An antibody Fv against a bacterial hydrogenase iron-sulfur subunit

A tyrosine, the only aromatic residue in the site, sits among aliphatic and charged side chains on a helical surface of the target, a bacterial hydrogenase iron-sulfur subunit. Every structure and effect described here comes from computational prediction, and none has been confirmed by experiment.

Target sequence: MTRENKKIIAFCCAESAYRAADRAGRLRIRYPDNVRVIRIPCAGRVSVLHILKAFEKGAAGVLVMGCQEGACRHLTGNIRAKERVKYAKDLLKEVGINGQRVKMVNFGPDMAQKFAREIEEMVEKIKEEK

Starting Fv: VH: QVQLQESGPGLVKPSETLSLTCTVSGFTVSDNDWHWVRQAPGKGLEWLGVINKSGTTNYNTPFTSRLTISVDTSKNQFSLKLSSVTAADTAVYYCARGHLLNLDHWGQGTLVTVSS VL: EIVLTQSPDFQSVTPKEKVTITCRASQSVIIPLHWYQQKPDQSPKLLIKHSYVLVSGIPSRFSGSGSGTDFTLTINSLEAEDAATYYCQQSVQPPWTFGQGTKLEIK

Predicted starting complex, target first:
Amino acid sequence: MTRENKKIIAFCCAESAYRAADRAGRLRIRYPDNVRVIRIPCAGRVSVLHILKAFEKGAAGVLVMGCQEGACRHLTGNIRAKERVKYAKDLLKEVGINGQRVKMVNFGPDMAQKFAREIEEMVEKIKEEK
Amino acid sequence: QVQLQESGPGLVKPSETLSLTCTVSGFTVSDNDWHWVRQAPGKGLEWLGVINKSGTTNYNTPFTSRLTISVDTSKNQFSLKLSSVTAADTAVYYCARGHLLNLDHWGQGTLVTVSS
Amino acid sequence: EIVLTQSPDFQSVTPKEKVTITCRASQSVIIPLHWYQQKPDQSPKLLIKHSYVLVSGIPSRFSGSGSGTDFTLTINSLEAEDAATYYCQQSVQPPWTFGQGTKLEIK
């Protein structure tokens, strides 16, 4: 690639990761600014298509951010999301994109520092893969 | 070597149930997604449905009330049942393996004629 | 449901010529758009997966391109053995659907 203009897309569960992201902002915790946070009702609503569309539109990485395991309001949402992320990794590899550019991560609503760290880690992973 | 082979009656009477079996070698049937596709004489390809490795099925809209796809892990087979057939169901029926959103292995096809 | 419309329906072509077949989707089909070749009295064979990824064992004269709603299968320097019907297929959204097919014949 001759130019990097890509963002990280973070699909954030409303009950957990989105609140953690909001808390990170209120606490002024620093993290890379090339992230677009998308609020979703549940990580189980993220489809393989949503992930593929993000990469087609130029995302460098995708994070699927769900509730703590066992705390999901929709019972099986985290399990479905994890399975779709695994499938997306395999599909991305077939089309020449490093599968580590998509990741499932679990959060409680107070985990503002973890939110920032996960963004930082994805940015560093993308830089290392270049 | 991977092979998929359709088997079943080549002639079915109207209003009866069309029943086909796909015998799979080279893959474990419980570890893969399995599709049925048909092709009426001189016509294009029509997707009928899938059973995925979790056992969940998805059927093309016109067939939701008539179609059953199932797996027999002990025989390494999967099957198709299409009830209440008419002449419009006359076609070559193919079984196929789904892999990462495409159909990468196909059986040779079997013609089923619906006639009195 | 996503409708795939191929063009042309039929083409008579001369060996060694370049052939282009198009597939237009009624809705965006991002990447999971695939191409199959079906020779007379044979089952379909996967040629191109995910718009542009050539399947192992398929001759390099075949290529695919496109994204969104407009996709193209190209055969550079047609061979006599390429006489077949070609189908595009989307797997982005159930029901999975095929284009109506493009039949190529050799002059």
């Amino acid at each position: 690639m001759t130019r990097e203009n890509k963002k990280i897309i973070a699909f954030c569960c409303a009950e957990s990761a989105y609140r953690a992201a909001d808390r990170a902002g209120r606490l002024r915790i620093r993290y890379p600014d090339n992230v677009r946070v998308i609020r979703i009702p549940c990580a189980g609503r993220v489809s393989v298509l949503h992930i593929l569309k993000a990469f087609e539109k130029g995302a460098a990485g995708v994070l699927v951010m769900g509730c703590q395991e066992g705390a999901c309001r929709h019972l099986t949402g985290n399990i479905r999301a994890k399975e779709r992320v695994k499938y997306a990794k395999d599909l991305l590899k077939e089309v020449g994109i490093n599968g580590q550019r998509v990741k499932m991560v679990n959060f409680g609503p107070d985990m503002a520092q973890k939110f920032a760290r996960e963004i930082e880690e994805m940015v560093e992973k993308i830089k290392e893969e270049k | 070597q991977v092979q998929l082979q359709e088997s079943g009656p080549g002639l079915v009477k109207p209003s009866e149930t069309l029943s086909l079996t796909c015998t799979v070698s080279g893959f474990t049937v419980s570890d893969n997604d399995w599709h049925w596709v048909r092709q009426a004489p001189g016509k294009g390809l029509e997707w009928l449905g899938v059973i995925n490795k979790s056992g969940t099925t998805n059927y093309n809209t016109p067939f939701t009330s008539r179609l059953t796809i199932s797996v027999d892990t002990s025989k390494n087979q999967f099957s198709l049942k299409l009830s209440s057939v008419t002449a419009a169901d006359t076609a070559v029926y193919y079984c196929a393996r789904g892999h990462l959103l495409n159909l990468d292995h196909w059986g040779q096809g079997t013609l089923v004629t619906v006639s009195s | 449901e996503i409708v795939l419309t191929q063009s042309p329906d039929f083409q008579s072509v001369t060996p060694k010529e370049k052939v282009t077949i198009t597939c237009r989707a009624s809705q965006s089909v991002i990447i999971p758009l695939h191409w199959y070749q079906q020779k007379p009295d044979q089952s379909p064979k996967l040629l191109i997966k995910h718009s542009y990824v050539l399947v192992s064992g398929i001759p390099s004269r075949f290529s695919g391109s496109g994204s969104g709603t407009d996709f193209t299968l190209t055969i550079n320097s047609l061979e006599a053995e390429d006489a077949a019907t070609y189908y595009c297929q989307q797997s982005v959204q159930p029901p999975w659907t095929f284009g109506q097919g493009t039949k190529l014949e050799i002059k």

Binder residues are marked VH or VL, and all others belong to the target. Numbering runs sequentially along each chain and follows no antibody scheme. Each variant is compared with the baseline, the best design so far.

In the starting model, VH Leu100 and VH Leu101 of CDR-H3 cover the helix around Tyr87 and Leu91. VL Lys49 and the adjoining CDR-L2 meet Glu94 and Val95, while VL Ile30 of CDR-L1 rests on Leu52, Lys53 and Glu56 of another helix.

What happens when VL p.Val53Asn puts a polar amide into CDR-L2?

Result: The predicted effect is negative. VL Val53 lies against Val95, whereas the asparagine variant cannot be placed reliably. An amide is probably a poor partner for this nonpolar side chain, and valine stays.

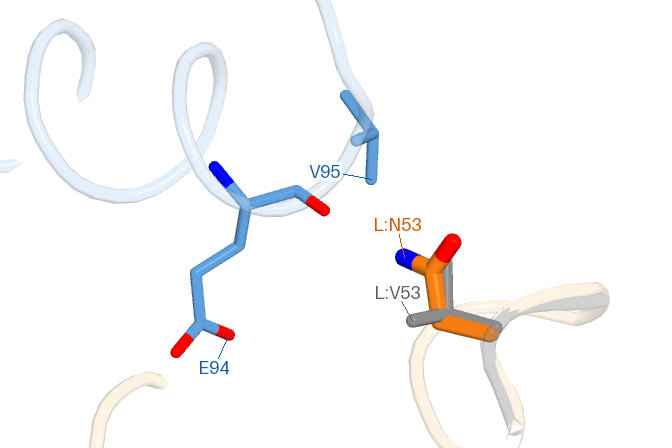
VL p.Val53Asn is laid onto the baseline pose near Glu94 and Val95, with the old side chain gray, the new one orange and target residues blue. Each close-up shows one of several predicted models, with close polar atoms joined by dashes; a bond that most other predictions lack is treated as absent in the text.

How does the Fv respond when VH p.Leu101Val shortens a CDR-H3 side chain?

Result: Predicted binding is essentially unchanged, so the baseline stands. The leucine touches Tyr87 and Leu91 and makes a backbone hydrogen bond to Tyr87, while valine keeps only the packing against Tyr87. Elsewhere, VL Tyr52 and VL Val53 lose contact with Val95, but VL Pro32 gains packing on Leu91 and VL His50 on Glu94. These gains and losses may cancel.

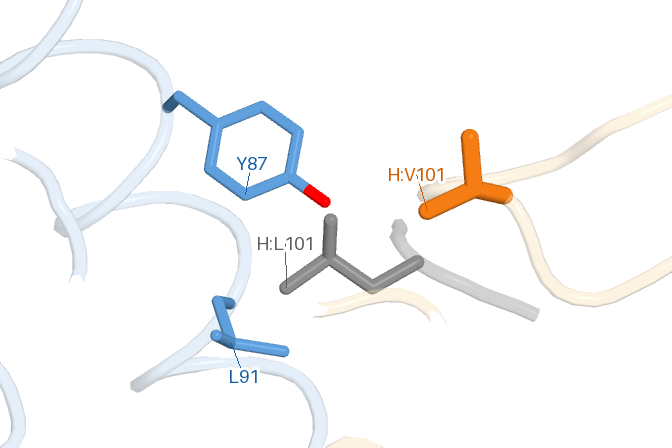
VH p.Leu101Val is shown with Tyr87 and Leu91.

What does an aromatic ring do in CDR-L2, as in VL p.Val53Tyr?

Result: The modelled interface deteriorates. The valine's contact with Val95 gives way to an uncertain pose. Since both asparagine and tyrosine fall short, this position seems to prefer a compact, nonpolar side chain.

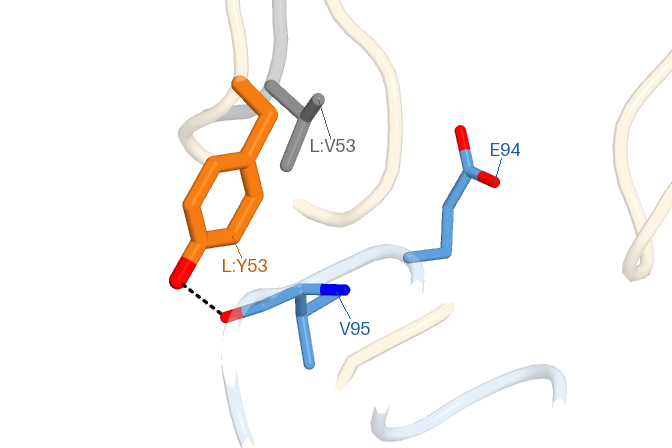
VL p.Val53Tyr is shown with Glu94 and Val95.

What follows from exchanging one positive residue for another with the framework mutation VL p.Lys49Arg?

Result: The exchange is predicted to destabilize the complex. VL Lys49 forms a salt bridge with Glu94, and the model finds no dependable arrangement with arginine. Charge alone is apparently not enough, perhaps because the longer side chain and broad guanidinium group fit less well.

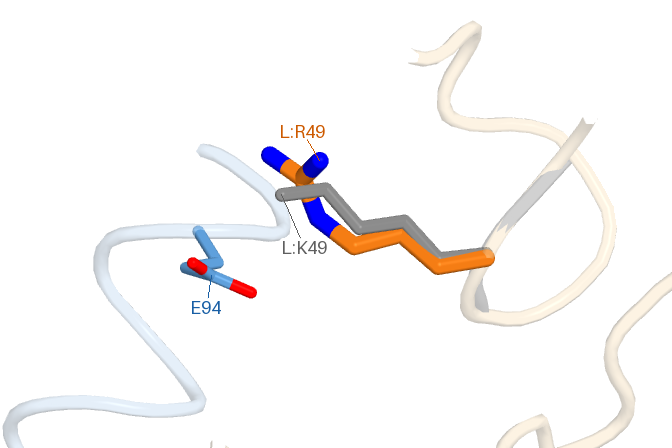
VL p.Lys49Arg is laid onto the baseline pose beside Glu94.

How does VL p.His50Asn, which trades a CDR-L2 imidazole for an amide, compare?

Result: The predicted effect is about neutral, and histidine is retained. Asparagine reproduces its packing on Leu91 and Val95 and its hydrogen bond to Glu94, which suggests that either hydrogen bond donor can serve. Further off, VL Val92 gains contact with Leu49 as VH Leu100 loses its packing on Tyr87.

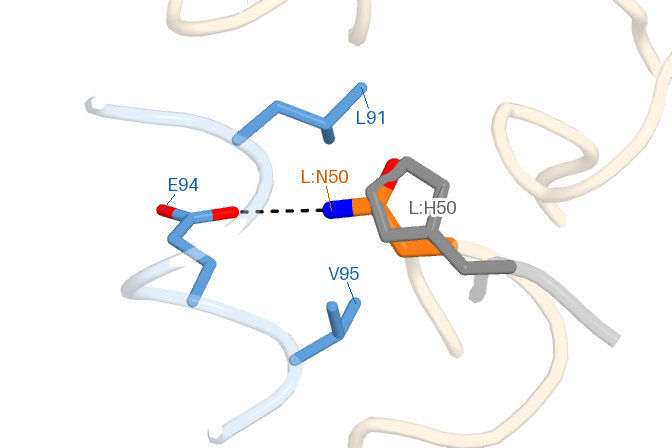
VL p.His50Asn is shown with Leu91, Glu94 and Val95.

What is the effect of a negative charge in CDR-H3, introduced by VH p.Leu100Asp?

Result: Predicted binding is reduced. VH Leu100 nestles among Tyr87, Asp90, Leu91 and Glu94, but the aspartate variant has no well-defined pose. A carboxylate here would likely give up nonpolar packing and be repelled by the acidic neighbours.

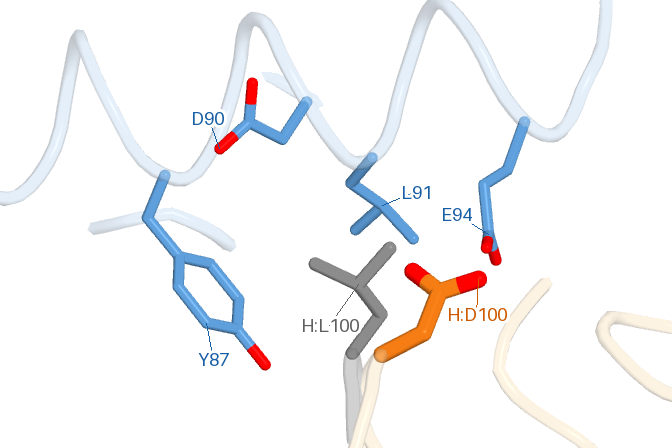
VH p.Leu100Asp is laid onto the baseline pose among Tyr87, Asp90, Leu91 and Glu94.

What comes of placing proline in CDR-L2 with VL p.Tyr52Pro?

Result: This mutation has a negative predicted effect. VL Tyr52 hydrogen bonds to the backbone of Val95, and with proline the placement becomes unreliable. Proline has no side-chain donor and restricts the loop's backbone, so either property could be responsible.

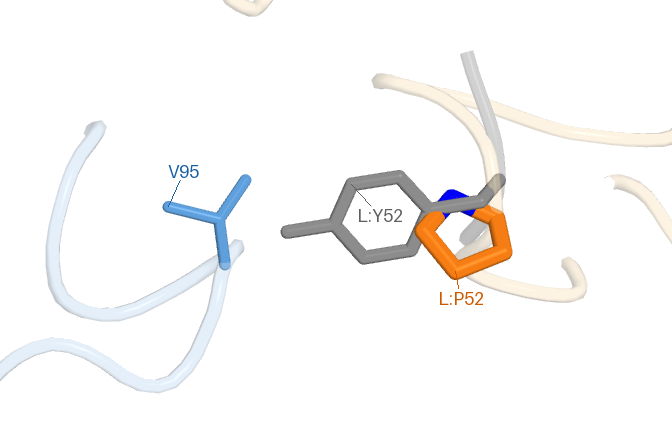
VL p.Tyr52Pro is shown with Val95.

What comes of replacing a proline in CDR-L1 with VL p.Pro32Leu?

Result: The modelled interface improves greatly, and this variant becomes the baseline. VL Pro32 only grazes Leu52, whereas leucine packs against it. VL Val92 in CDR-L3 also comes into contact with Leu49. The longer side chain plausibly fills a gap over these target leucines and buries nonpolar surface, though freeing the loop from proline may contribute too.

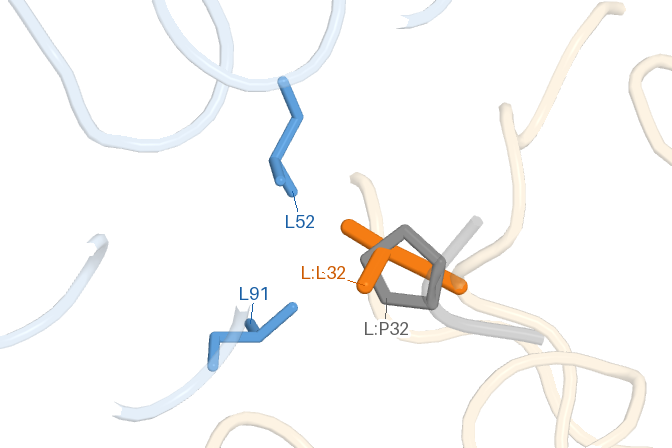
VL p.Pro32Leu is shown with Leu52 and Leu91.

With VL Leu32 in place, how does VH p.Leu100Val fare?

Result: Predicted binding is sharply reduced. In this baseline, VH Leu100 makes a backbone hydrogen bond to Tyr87 as well as packing on Tyr87, Asp90, Leu91 and Glu94. The valine variant yields no trustworthy pose. Valine is also nonpolar but is shorter and branches nearer the backbone, so reach and shape appear to matter.

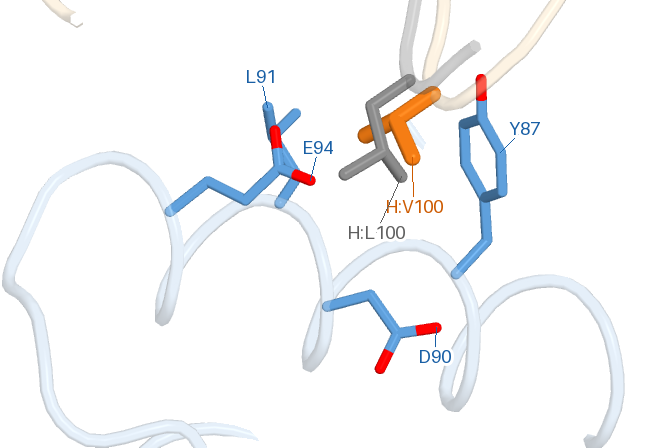
VH p.Leu100Val is shown with Tyr87, Asp90, Leu91 and Glu94.

What happens when VL p.Ile30Tyr makes a CDR-L1 side chain aromatic?

Result: The predicted effect is strongly negative. VL Ile30 lies against Leu49, Lys53 and Glu56 in the current baseline, and tyrosine touches the same residues. The contacts therefore do not explain the loss. Isoleucine stays.

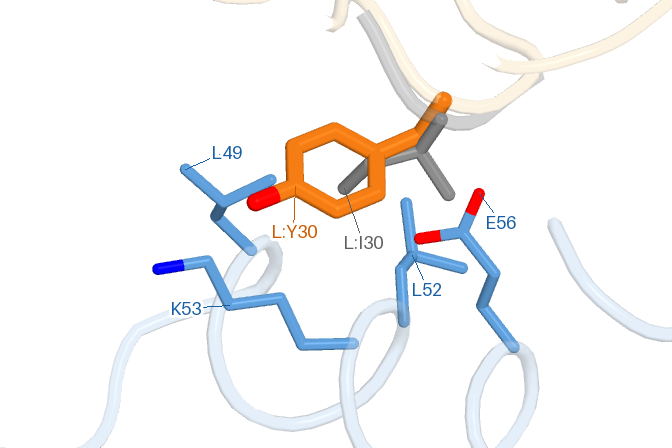
VL p.Ile30Tyr is shown with Leu49, Leu52, Lys53 and Glu56.

How does VH p.Asn102Lys, which adds a positive charge to CDR-H3, affect the complex?

Result: It is predicted to stabilize the complex, and it joins VL Leu32 in the baseline. VH Asn102 has no lasting contact with the target, while lysine reaches Glu94 and forms a salt bridge. VL Lys49 keeps its own bridge to that glutamate, so the gain probably comes from an added charge pair on an acidic stretch of helix.

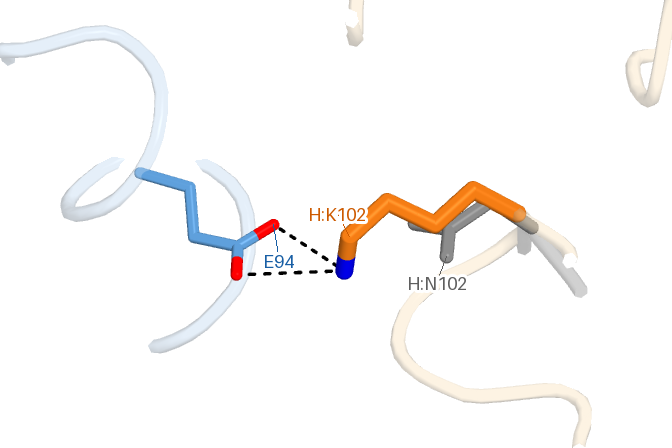
VH p.Asn102Lys is shown with Glu94.

What does a positive charge do two residues earlier, in VH p.Leu100Arg?

Result: The modelled interface deteriorates badly. The leucine's packing and its backbone hydrogen bond to Tyr87 are replaced by an unresolved pose. Although Asp90 and Glu94 are close, arginine may be too long and polar for a spot that also includes Tyr87 and Leu91. Nearby acids do not guarantee a place for a basic residue.

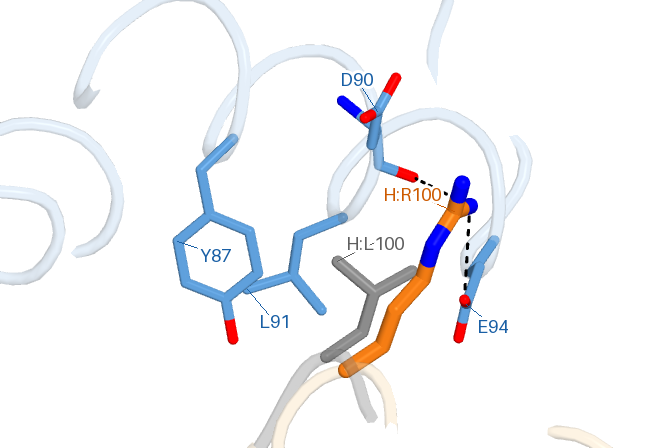
VH p.Leu100Arg is shown with Tyr87, Asp90, Leu91 and Glu94.

What follows when VL p.Val92Ala trims a side chain in CDR-L3?

Result: Predicted binding stays about level, and the baseline keeps valine. VL Val92 rests on Leu49, which alanine hardly reaches, while VH Leu101 picks up contact with Leu91. Either that gain compensates, or the Leu49 contact contributes little.

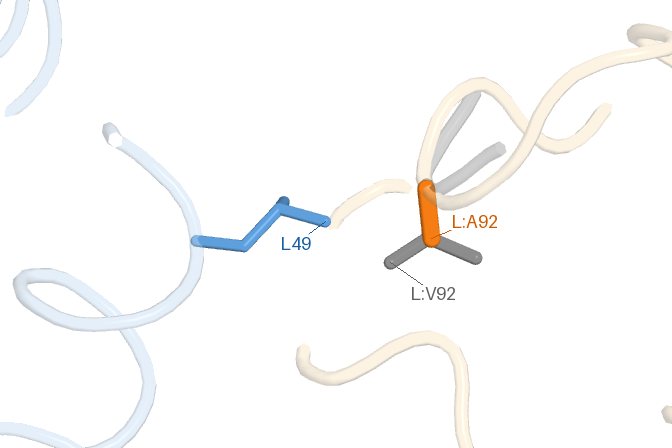
VL p.Val92Ala is shown with Leu49.

How does VH p.Leu100Val fare now that the baseline includes VH Lys102?

Result: Again, it is predicted to destabilize the complex severely. This time valine can be placed, and it touches Asp90, Leu91 and Glu94 but loses both the packing and the backbone hydrogen bond with Tyr87. VL Ile31 also leaves Val95, while VL Leu32 gains contact with Leu91. The pattern suggests that leucine's reach to Tyr87 is part of its advantage.

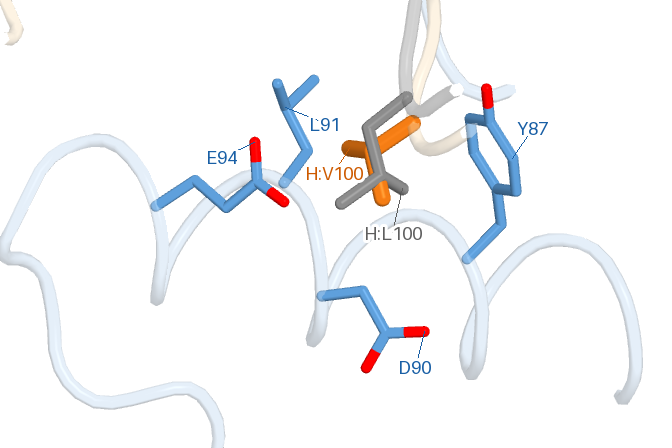
VH p.Leu100Val is shown among Tyr87, Asp90, Leu91 and Glu94.

The best design of the series carries VL p.Pro32Leu and VH p.Asn102Lys. Its predicted binding is greatly improved over the start, and its interface is modelled with moderate confidence.

Final Fv: VH: QVQLQESGPGLVKPSETLSLTCTVSGFTVSDNDWHWVRQAPGKGLEWLGVINKSGTTNYNTPFTSRLTISVDTSKNQFSLKLSSVTAADTAVYYCARGHLLKLDHWGQGTLVTVSS VL: EIVLTQSPDFQSVTPKEKVTITCRASQSVIILLHWYQQKPDQSPKLLIKHSYVLVSGIPSRFSGSGSGTDFTLTINSLEAEDAATYYCQQSVQPPWTFGQGTKLEIK

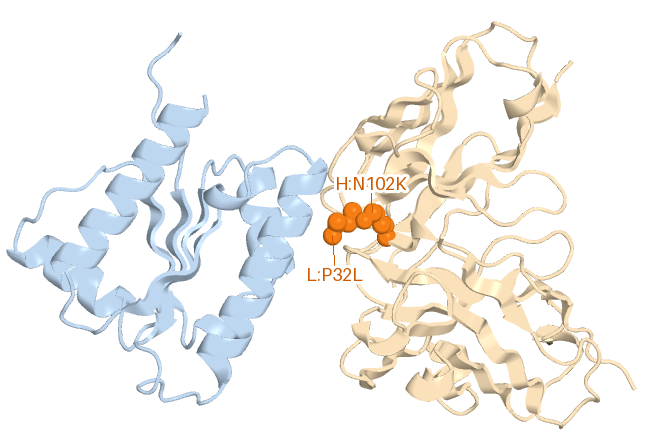
The whole final complex shows the target in pale blue and the binder in pale orange, with VL Leu32 and VH Lys102 as orange spheres.

Against this target, the predictions favor aliphatic side chains of suitable length on both helices. On one, VH Leu100 spans Tyr87, Asp90, Leu91 and Glu94, with VH Leu101 beside it on Tyr87 and a compact VL Val53 on Val95. On the other, VL Leu32 covers Leu52, and VL Ile30 lies along Lys53 and Glu56. Around Glu94 they favor lysines at VL 49 and VH 102, together with a hydrogen bond donor at VL 50, where histidine and asparagine do about equally well. Valine at VH 101 and alanine at VL 92 are each tolerated.

The predictions disfavor aspartate, arginine or valine at VH 100, tyrosine at VL 30, proline at VL 32 or VL 52, arginine at VL 49, and asparagine or tyrosine at VL 53. Overall, they favor preserving the nonpolar packing and adding positive charge from a position that can reach Glu94 without giving up an existing contact.